# Mutating a nanobody against a Streptomyces NIPSNAP family protein

The target is a NIPSNAP family protein from an unclassified Streptomyces.

Target sequence: MITCVVRYVIDPEKTEAFERFGRRWMALVDAHGGSHHGYYLPAEGASDEALALFSFPSLAEYERYRELFGRDPEFIEADRIRDDSGCVLRHERTFMRPLERHA

Starting nanobody: DVQLVESGGGSVQAGGSLRLSCAASGRTSFTDGMAWFRQAPGKEREFVVAIDLLFGTTSYADSVKGRFTISVDNAKDTVYLQMNSLKPEDTAVYYCAAGKAVYDEPELYRYWGLGTQVTVSS

Predicted starting complex, target first:
């Protein structure tokens, strides 16, 4: 099990578009072999930082999943929300091992 | 909103070497795949090599394996193609491409440079 932590820098004036983008990606991950743990949006503190977490069984499964990004219309449409609105300025991905609550 | 600028093309005799560069600018954080394609006159654009900027993995066409090496600078905004042991059949316009991931199909890449000519004489 591998978890991807995505750190976004977003435009605070375009949060509606970012929310639509996030909802589309949560559904896409869940439909294609992953498990999405949610998007986390600014509440108090920095107004331009957001976080998303999702997991796949392995990096190999995640790599197979990425092959859809340029081929599948739903993935392309989801990225258009980000690109056309400019709601995401940049992002970073870190792959981490989840710590289970109970062994 | 990504611009790609190739450089380093030119003429060389068979057996020689050239190093191509592709400088990327703009919203590059969304493009994890960068690739080189080439097109000879009267032929379709063919895959040469790609690099996955997220994992650092590389993929080469069989025709260039062992002769060509792709690399990237530390800032991951300039990609290089070292071409060694060049042959006349390597003569083509070389295009840099950027996309969300690595693909063999040129139509899946969203951003393209204008290309740089490589001519290998016998």
């Amino acid at each position: 099990m591998i978890t991807c932590v995505v750190r976004y820098v977003i435009d605070p004036e375009k949060t509606e578009a970012f929310e639509r983008f996030g909802r589309r990606w949560m559904a896409l991950v869940d439909a294609h072999g992953g498990s999405h743990h949610g998007y986390y949006l600014p509440a108090e503190g920095a107004s331009d930082e957001a976080l998303a977490l999702f997991s796949f069984p392995s990096l190999a499964e995640y790599e197979r999943y990425r092959e859809l990004f340029g081929r599948d219309p739903e993935f392309i449409e989801a990225d258009r929300i980000r690109d056309d609105s400019g709601c995401v300025l940049r992002h970073e991905r870190t792959f981490m091992r989840p710590l289970e609550r109970h062994a | 909103d990504v611009q790609l600028v190739e450089s380093g093309g030119g003429s060389v005799q068979a057996g020689g070497s050239l190093r191509l560069s592709c400088a990327a600018s703009g919203r590059t954080s969304f493009t994890d795949g960068m690739a080189w394609f080439r097109q000879a006159p009267g032929k379709e654009r063919e895959f040469v090599v790609a690099i996955d900027l997220l994992f650092g993995t590389t993929s080469y066409a069989d025709s260039v394996k062992g002769r060509f090496t792709i690399s990237v600078d530390n800032a991951k905004d300039t990609v290089y193609l070292q071409m060694n042991s060049l042959k006349p059949e390597d003569t083509a316009v070389y295009y840099c491409a950027a996309g969300k991931a690595v693909y063999d199909e040129p139509e899946l890449y969203r951003y393209w440079g204008l290309g740089t000519q490589v001519t290998v004489s016998s």

All structures and binding effects here are computed, not measured.

## L54Y/F55Y/L108H

In the binder's CDR2 (numbering is sequential along each chain), Leu54 rests on target Arg66, Arg93 and Phe95, while Phe55 sits against target Leu59, Tyr62, Glu63, Arg66 and Phe95. Both become tyrosine, and CDR3's Leu108, which touches target Arg71, becomes histidine.

The mutant is predicted to lose a great deal of affinity. It has no reliable bound structure to inspect. Three polar groups in place of hydrophobic ones may be costly to bury, but no single mutation can be blamed.

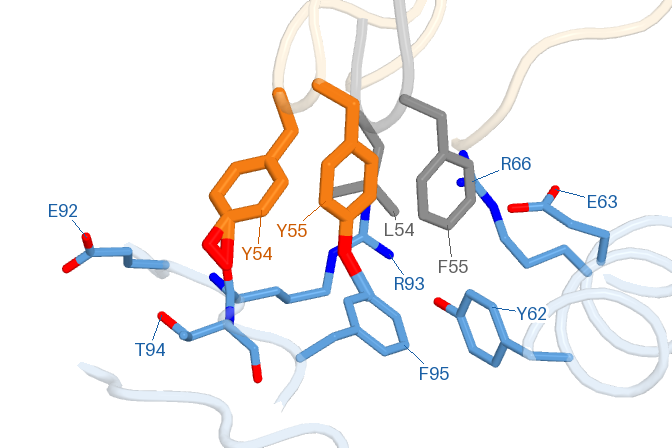
F55Y and L54Y near target Tyr62, Arg66, Arg93 and Phe95, with old side chains in gray, new ones in orange and target residues in blue. These views use one predicted model apiece and draw its polar contacts as dashes; a bond that most other predictions lack is treated as absent in the text.

## F55R

Here only binder Phe55 changes, putting a flexible, charged arginine where a ring lies against target Leu59, Tyr62 and Phe95.

Carrying F55R, the binder is expected to attach far less firmly, and its placement becomes uncertain. This largely hydrophobic patch probably suits a ring better than a positive charge, especially with target Arg66 alongside.

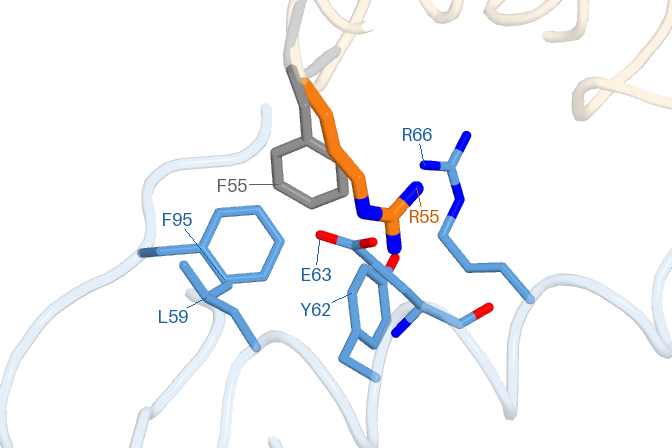
F55R, overlaid on the earlier design's pose, with target Leu59, Tyr62, Glu63, Arg66 and Phe95.

## Y103I

Binder Tyr103, in CDR3, lies against target Gly70 and hydrogen-bonds to its backbone. The replacement is isoleucine.

In the prediction, this mutant binds much worse, with no dependable docked arrangement. Glycine leaves the helix backbone accessible, and a short, branched aliphatic side chain probably cannot replace either the ring's broad contact or the hydrogen bond.

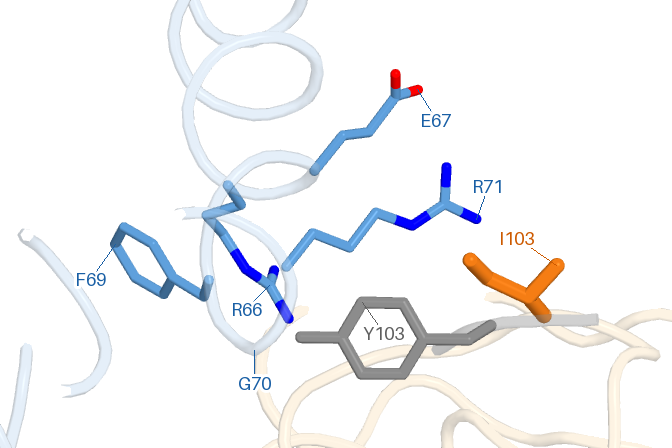
Y103I beside target Glu67, Phe69, Gly70 and Arg71.

## D52E

Binder Asp52, in CDR2, forms a salt bridge with target Arg66. Glutamate keeps the charge and adds one methylene.

D52E is expected to weaken the complex. Glu52 holds no steady contact, and target Arg66 loses its packing with binder Phe55 while gaining a hydrogen bond to the backbone of binder Lys100. The salt bridge seems to depend on reach as well as charge.

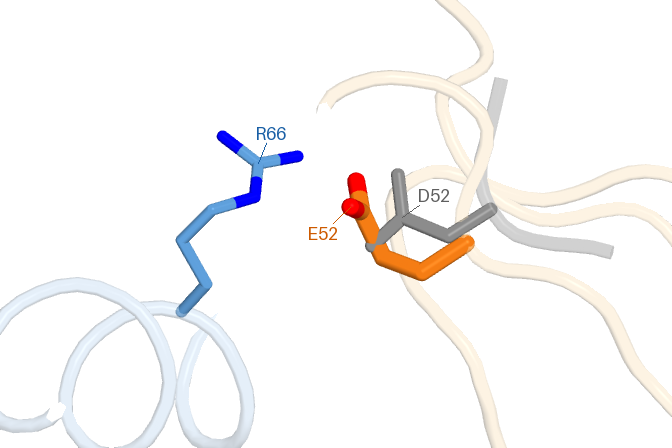
D52E next to target Arg66.

## F30L

In CDR1, binder Phe30 nestles among target Arg82, Val88, Arg90 and His91. Leucine is also hydrophobic, but smaller and not aromatic.

The F30L mutant loses predicted affinity. Leu30 still meets target Arg82 and His91 but no longer reaches Val88 or Arg90, which suggests it underfills the site.

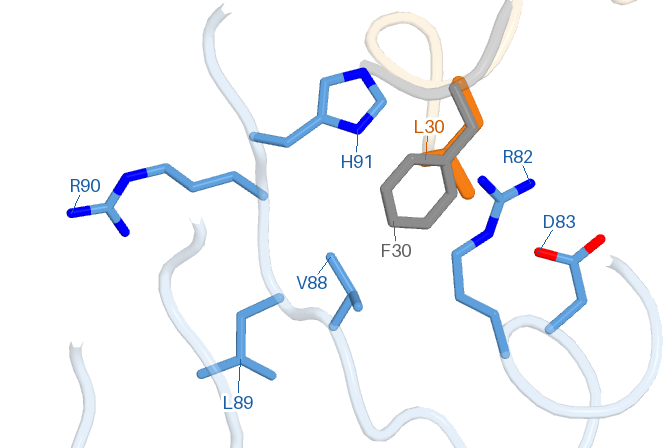
F30L among target Arg82, Val88, Arg90 and His91.

## R27D/S29D/F30W

Binder Arg27 hydrogen-bonds to the backbone of target Val88, and the backbone of binder Ser29 bonds to target His91. Both become aspartate, while neighboring Phe30 grows to tryptophan in its site beside His91.

With these mutations, the binder is modelled to attach about as firmly, so the starting design remains the running best. Asp27 has no stable partner, but Asp29 lies against target His91 and hydrogen-bonds to its backbone and side chain. Trp30 keeps target Arg82, Val88 and His91 but misses Arg90, and binder Tyr103 stops packing against target Gly70. Gains at position 29 may offset the losses.

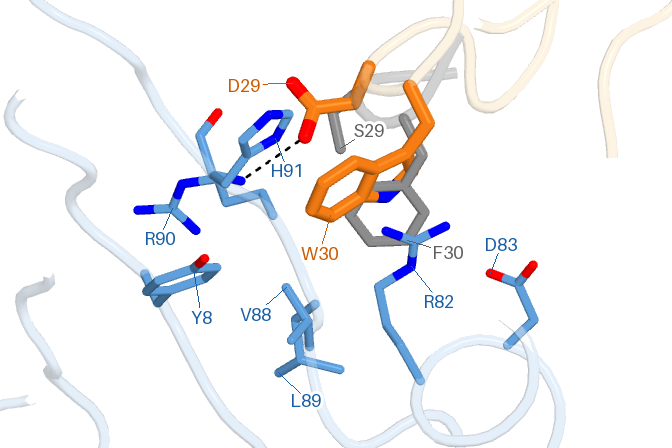
F30W and S29D with target Arg82, Val88, Arg90 and His91.

## S29Q/L54V/Y103I

This mutant alters all three binder loops: Ser29, bonded through its backbone to target His91; Leu54, against target Arg66, Arg93 and Phe95; and Tyr103, over target Gly70.

It is computed to bind far worse, and no trustworthy complex emerges. Y103I causes a large drop alone and could be explanation enough, so we learn little about the other two mutations.

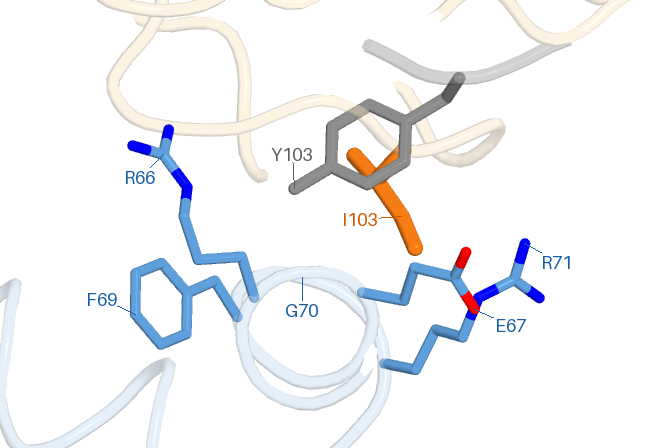
The Y103I mutation with target Arg66, Glu67, Phe69, Gly70 and Arg71.

## K100R

Binder Lys100, in CDR3, touches target Trp25, Phe69 and Asp79, forming a salt bridge with Asp79 close to the like charge of target Arg82. Arginine carries the same charge on a broader, flat group.

K100R is expected to strengthen the complex, and this mutant becomes the running best. Arg100 keeps the Phe69 contact and the salt bridge, remains near Arg82 and no longer touches Trp25. Binder Phe30 also loses target Arg90. The guanidinium may pair better with the carboxylate, but the contacts do not themselves explain the gain.

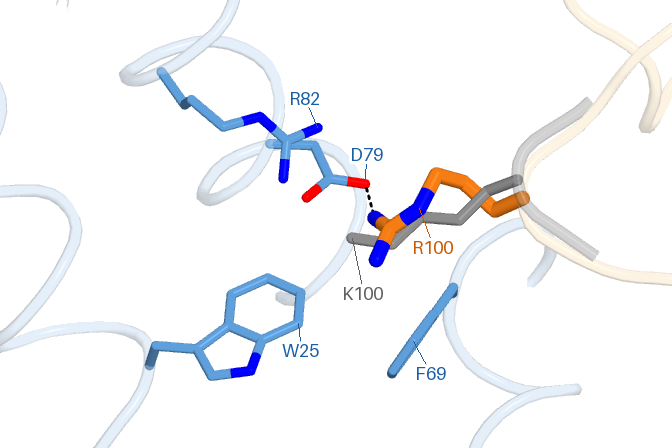
K100R among target Trp25, Phe69, Asp79 and Arg82.

## R27K/D52K/L54I

In the K100R background, binder Arg27 only grazes the target around Asp83 and Val88. Binder Asp52 pairs with target Arg66 near the like-charged Glu63, and binder Leu54 rests on target Arg66, Arg93 and Phe95. Two mutations are conservative, while D52K reverses a charge.

The mutant is predicted to lose affinity. Lys52 finds a salt bridge with target Glu63, but Ile54 loses target Arg93 and Lys27 has no lasting contact. As with D52E, giving up the pairing with Arg66 is a plausible cost, though it is not isolated here.

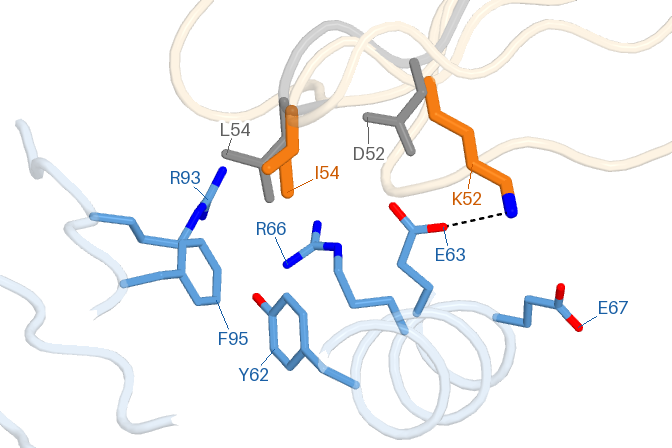
L54I and D52K near target Glu63, Arg66, Arg93 and Phe95.

## T31I/G99A/A101N

Binder Thr31 in CDR1 and Gly99 in CDR3 make no steady contact with the target, while binder Ala101 touches target Arg66. All three become larger.

Carrying these mutations, the binder is predicted to attach more firmly, and they join K100R in the running best. Asn101 stays against Arg66 and adds a hydrogen bond to its backbone. Binder Ser29 and Phe30 both gain packing with target Arg90, and Ser29 adds a bond to the backbone of target His91, although binder Phe55 loses Arg66.

Ile31 and Ala99 still have no steady target partner but might help shape their loops. Asn101's hydrogen bond is a tempting explanation, yet the credit belongs to the three together.

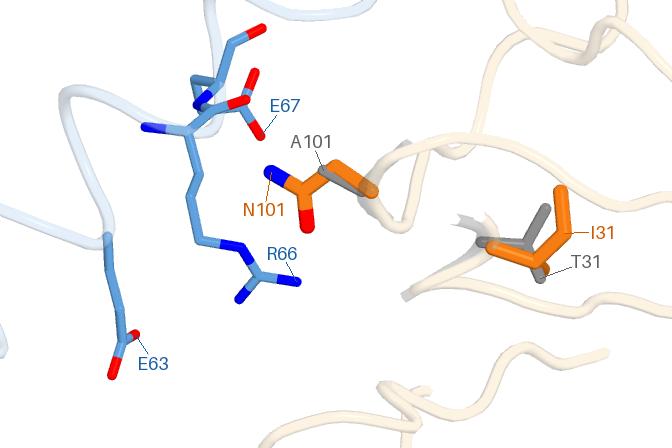
A101N and T31I with target Glu63, Arg66 and Glu67.

## R100S/Y103D/R110K

In the binder's CDR3, Arg100 contacts target Phe69 and Asp79. Tyr103 now covers target Glu67, Gly70 and Arg71, bonding to the backbone of the first two, and Arg110 forms a salt bridge with target Asp83.

The modelled mutant binds much worse. Ser100 merely brushes the target and has no bridge to Asp79, while Lys110 keeps the one to Asp83. Asp103 pairs with target Arg71, but binder Glu105 loses its own bridge to that residue. The new ion pair thus seems only to replace an old one, leaving the lost packing uncompensated.

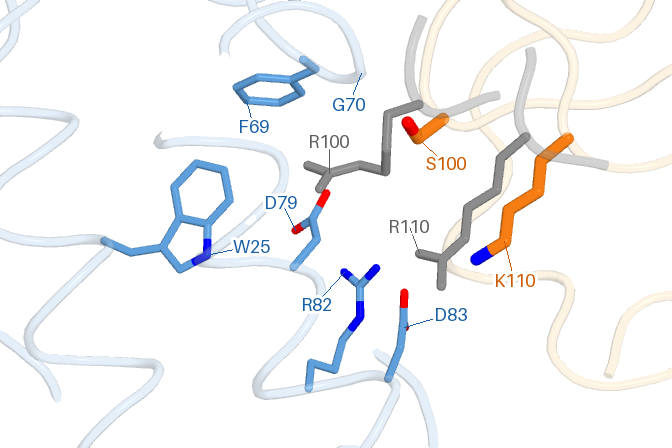
R100S and R110K near target Phe69, Gly70, Asp79 and Asp83.

## S29L/F30Y/L54S

Binder Ser29, hydrogen-bonded to target His91, becomes leucine, and Phe30, against target Val88 and its neighbors, gains a hydroxyl. Binder Leu54, on target Arg66, Arg93 and Phe95, shrinks to serine.

This combination is expected to weaken the complex greatly, and the binding geometry is too uncertain to read. Removing a hydrogen-bonding hydroxyl at 29 and hydrophobic bulk at 54 could both hurt. The tyrosine's effect cannot be separated from theirs.

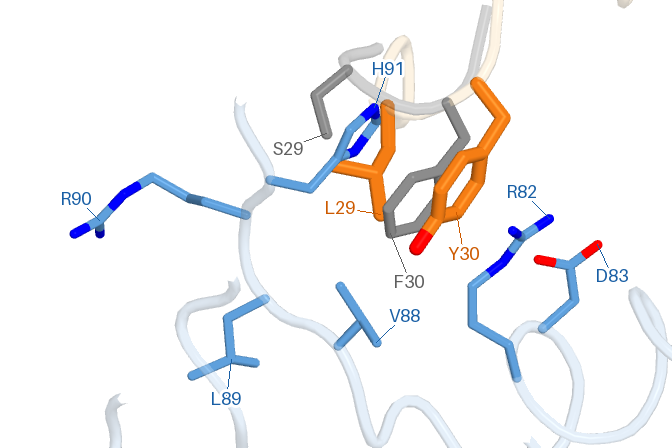
F30Y and S29L beside target Arg82, Val88, Arg90 and His91.

## D32L

Binder Asp32, in CDR1, forms salt bridges with target Arg66 and Arg93. Leucine has a similar branched shape without the charge.

The D32L mutant suffers a large loss of predicted affinity and cannot be placed on the target with confidence. The likely reason is that the two arginines need a countercharge here, which a hydrocarbon cannot supply.

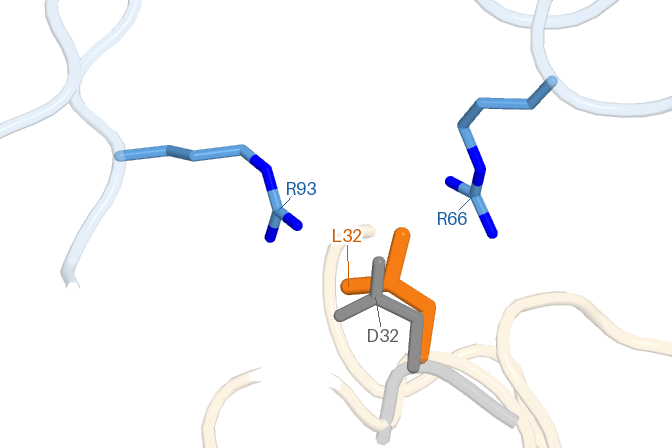
D32L with target Arg66 and Arg93.

## F30R

Arginine replaces binder Phe30, whose ring sits among target Arg82, Val88, Arg90 and His91, with the acidic Asp83 nearby.

With F30R, the binder is computed to attach less firmly. Arg30 turns to target Asp83, making a salt bridge and a hydrogen bond to its backbone. The ring's contacts disappear, as do binder Ser29's bonds to target His91 and binder Asp32's bridge to target Arg66. Asp32 gains a backbone bond to Arg66 and binder Leu54 reaches target Tyr62, but these additions apparently do not repay the loss of CDR1's hold on the strand.

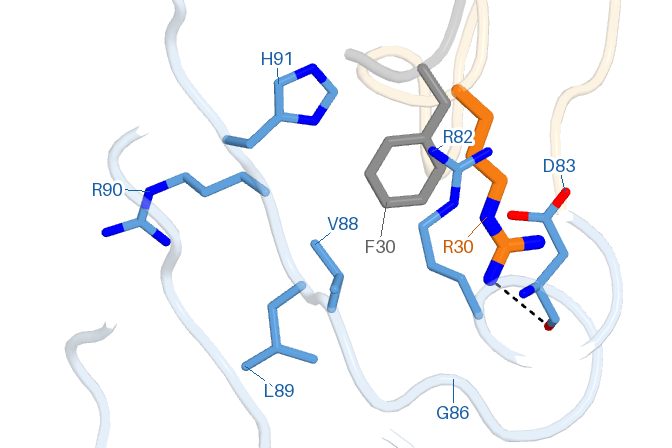
F30R near target Arg82, Asp83, Val88 and His91.

## R110Y

Binder Arg110 lies against target Asp83 and pairs with its charge. Tyrosine offers a neutral aromatic ring instead.

The R110Y mutant is predicted to bind worse. Tyr110 only skims target Phe69 and Ile76. Elsewhere, binder Asp32 loses its bridge to target Arg66, and binder Tyr103 loses part of its hold on target Glu67 and Gly70. The Asp83 salt bridge may help seat the whole nanobody.

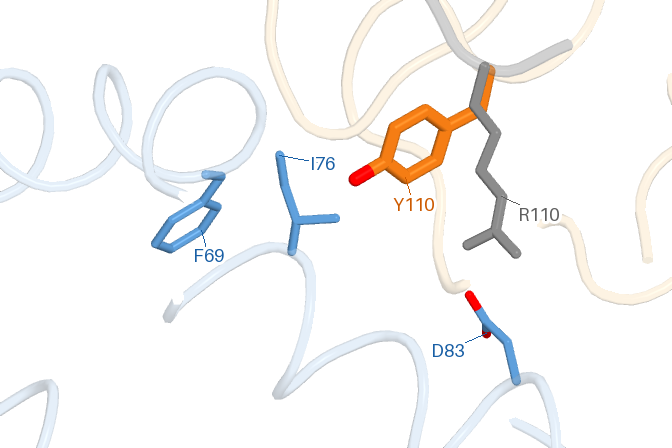
R110Y with target Phe69, Ile76 and Asp83.

## F30W

Tryptophan now replaces binder Phe30 without the accompanying aspartates, in the site lined by target Arg82, Val88, Arg90 and His91.

F30W is expected to weaken the complex. Trp30 again misses Arg90 while keeping the other three, and binder Ser29 loses both its Arg90 contact and its hydrogen bonds to His91. The larger ring probably displaces its neighbor. Asp29 may compensate in R27D/S29D/F30W, though that mutant also has a different background.

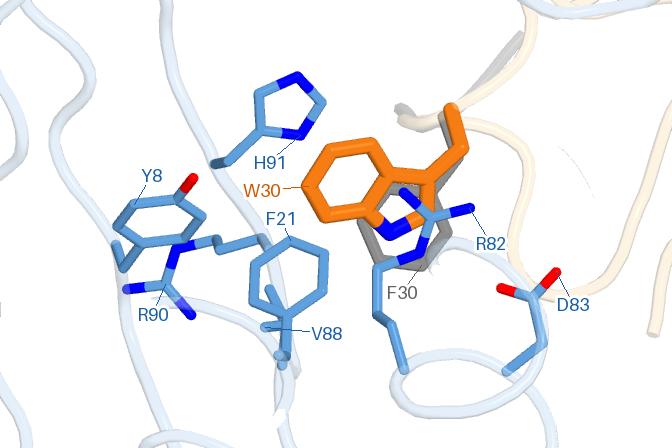
F30W among target Arg82, Val88, Arg90 and His91.

## The overall best: T31I/G99A/K100R/A101N

The best design combines K100R with T31I/G99A/A101N. It is predicted to bind far better than the starting nanobody, with moderate confidence in the modelled interface.

Final nanobody: DVQLVESGGGSVQAGGSLRLSCAASGRTSFIDGMAWFRQAPGKEREFVVAIDLLFGTTSYADSVKGRFTISVDNAKDTVYLQMNSLKPEDTAVYYCAAARNVYDEPELYRYWGLGTQVTVSS

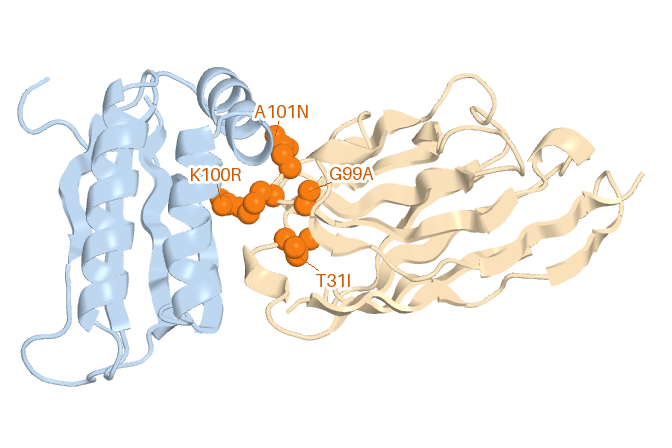
The whole final complex, with the target in pale blue, the binder in pale orange and the mutated side chains as orange spheres.

## What this target wants from a binder

The predictions favor aspartates at binder positions 32 and 52, both facing target Arg66, with Asp32 also reaching Arg93. Beside them, they favor keeping hydrophobic Leu54 and Phe55 over target Phe95, although position 54 is only ever changed in combination. At binder position 30, phenylalanine fares better than leucine, arginine or tryptophan alone, and its neighbor at 29 appears most useful when hydrogen-bonding to target His91.

In CDR3, the predictions favor Arg100 against target Asp79, Tyr103 over target Gly70 and a positive charge at 110 for target Asp83. Binder Ile31, Ala99 and Asn101 are best kept as a set.

They argue against lengthening Asp52, removing the charge at 32 or 110, and replacing the rings at 30, 55 or 103 with nonaromatic side chains. Be wary, too, of trading established contacts for a fresh salt bridge: the mutants that form one through Lys52, Asp103 or Arg30 are all predicted to bind less well.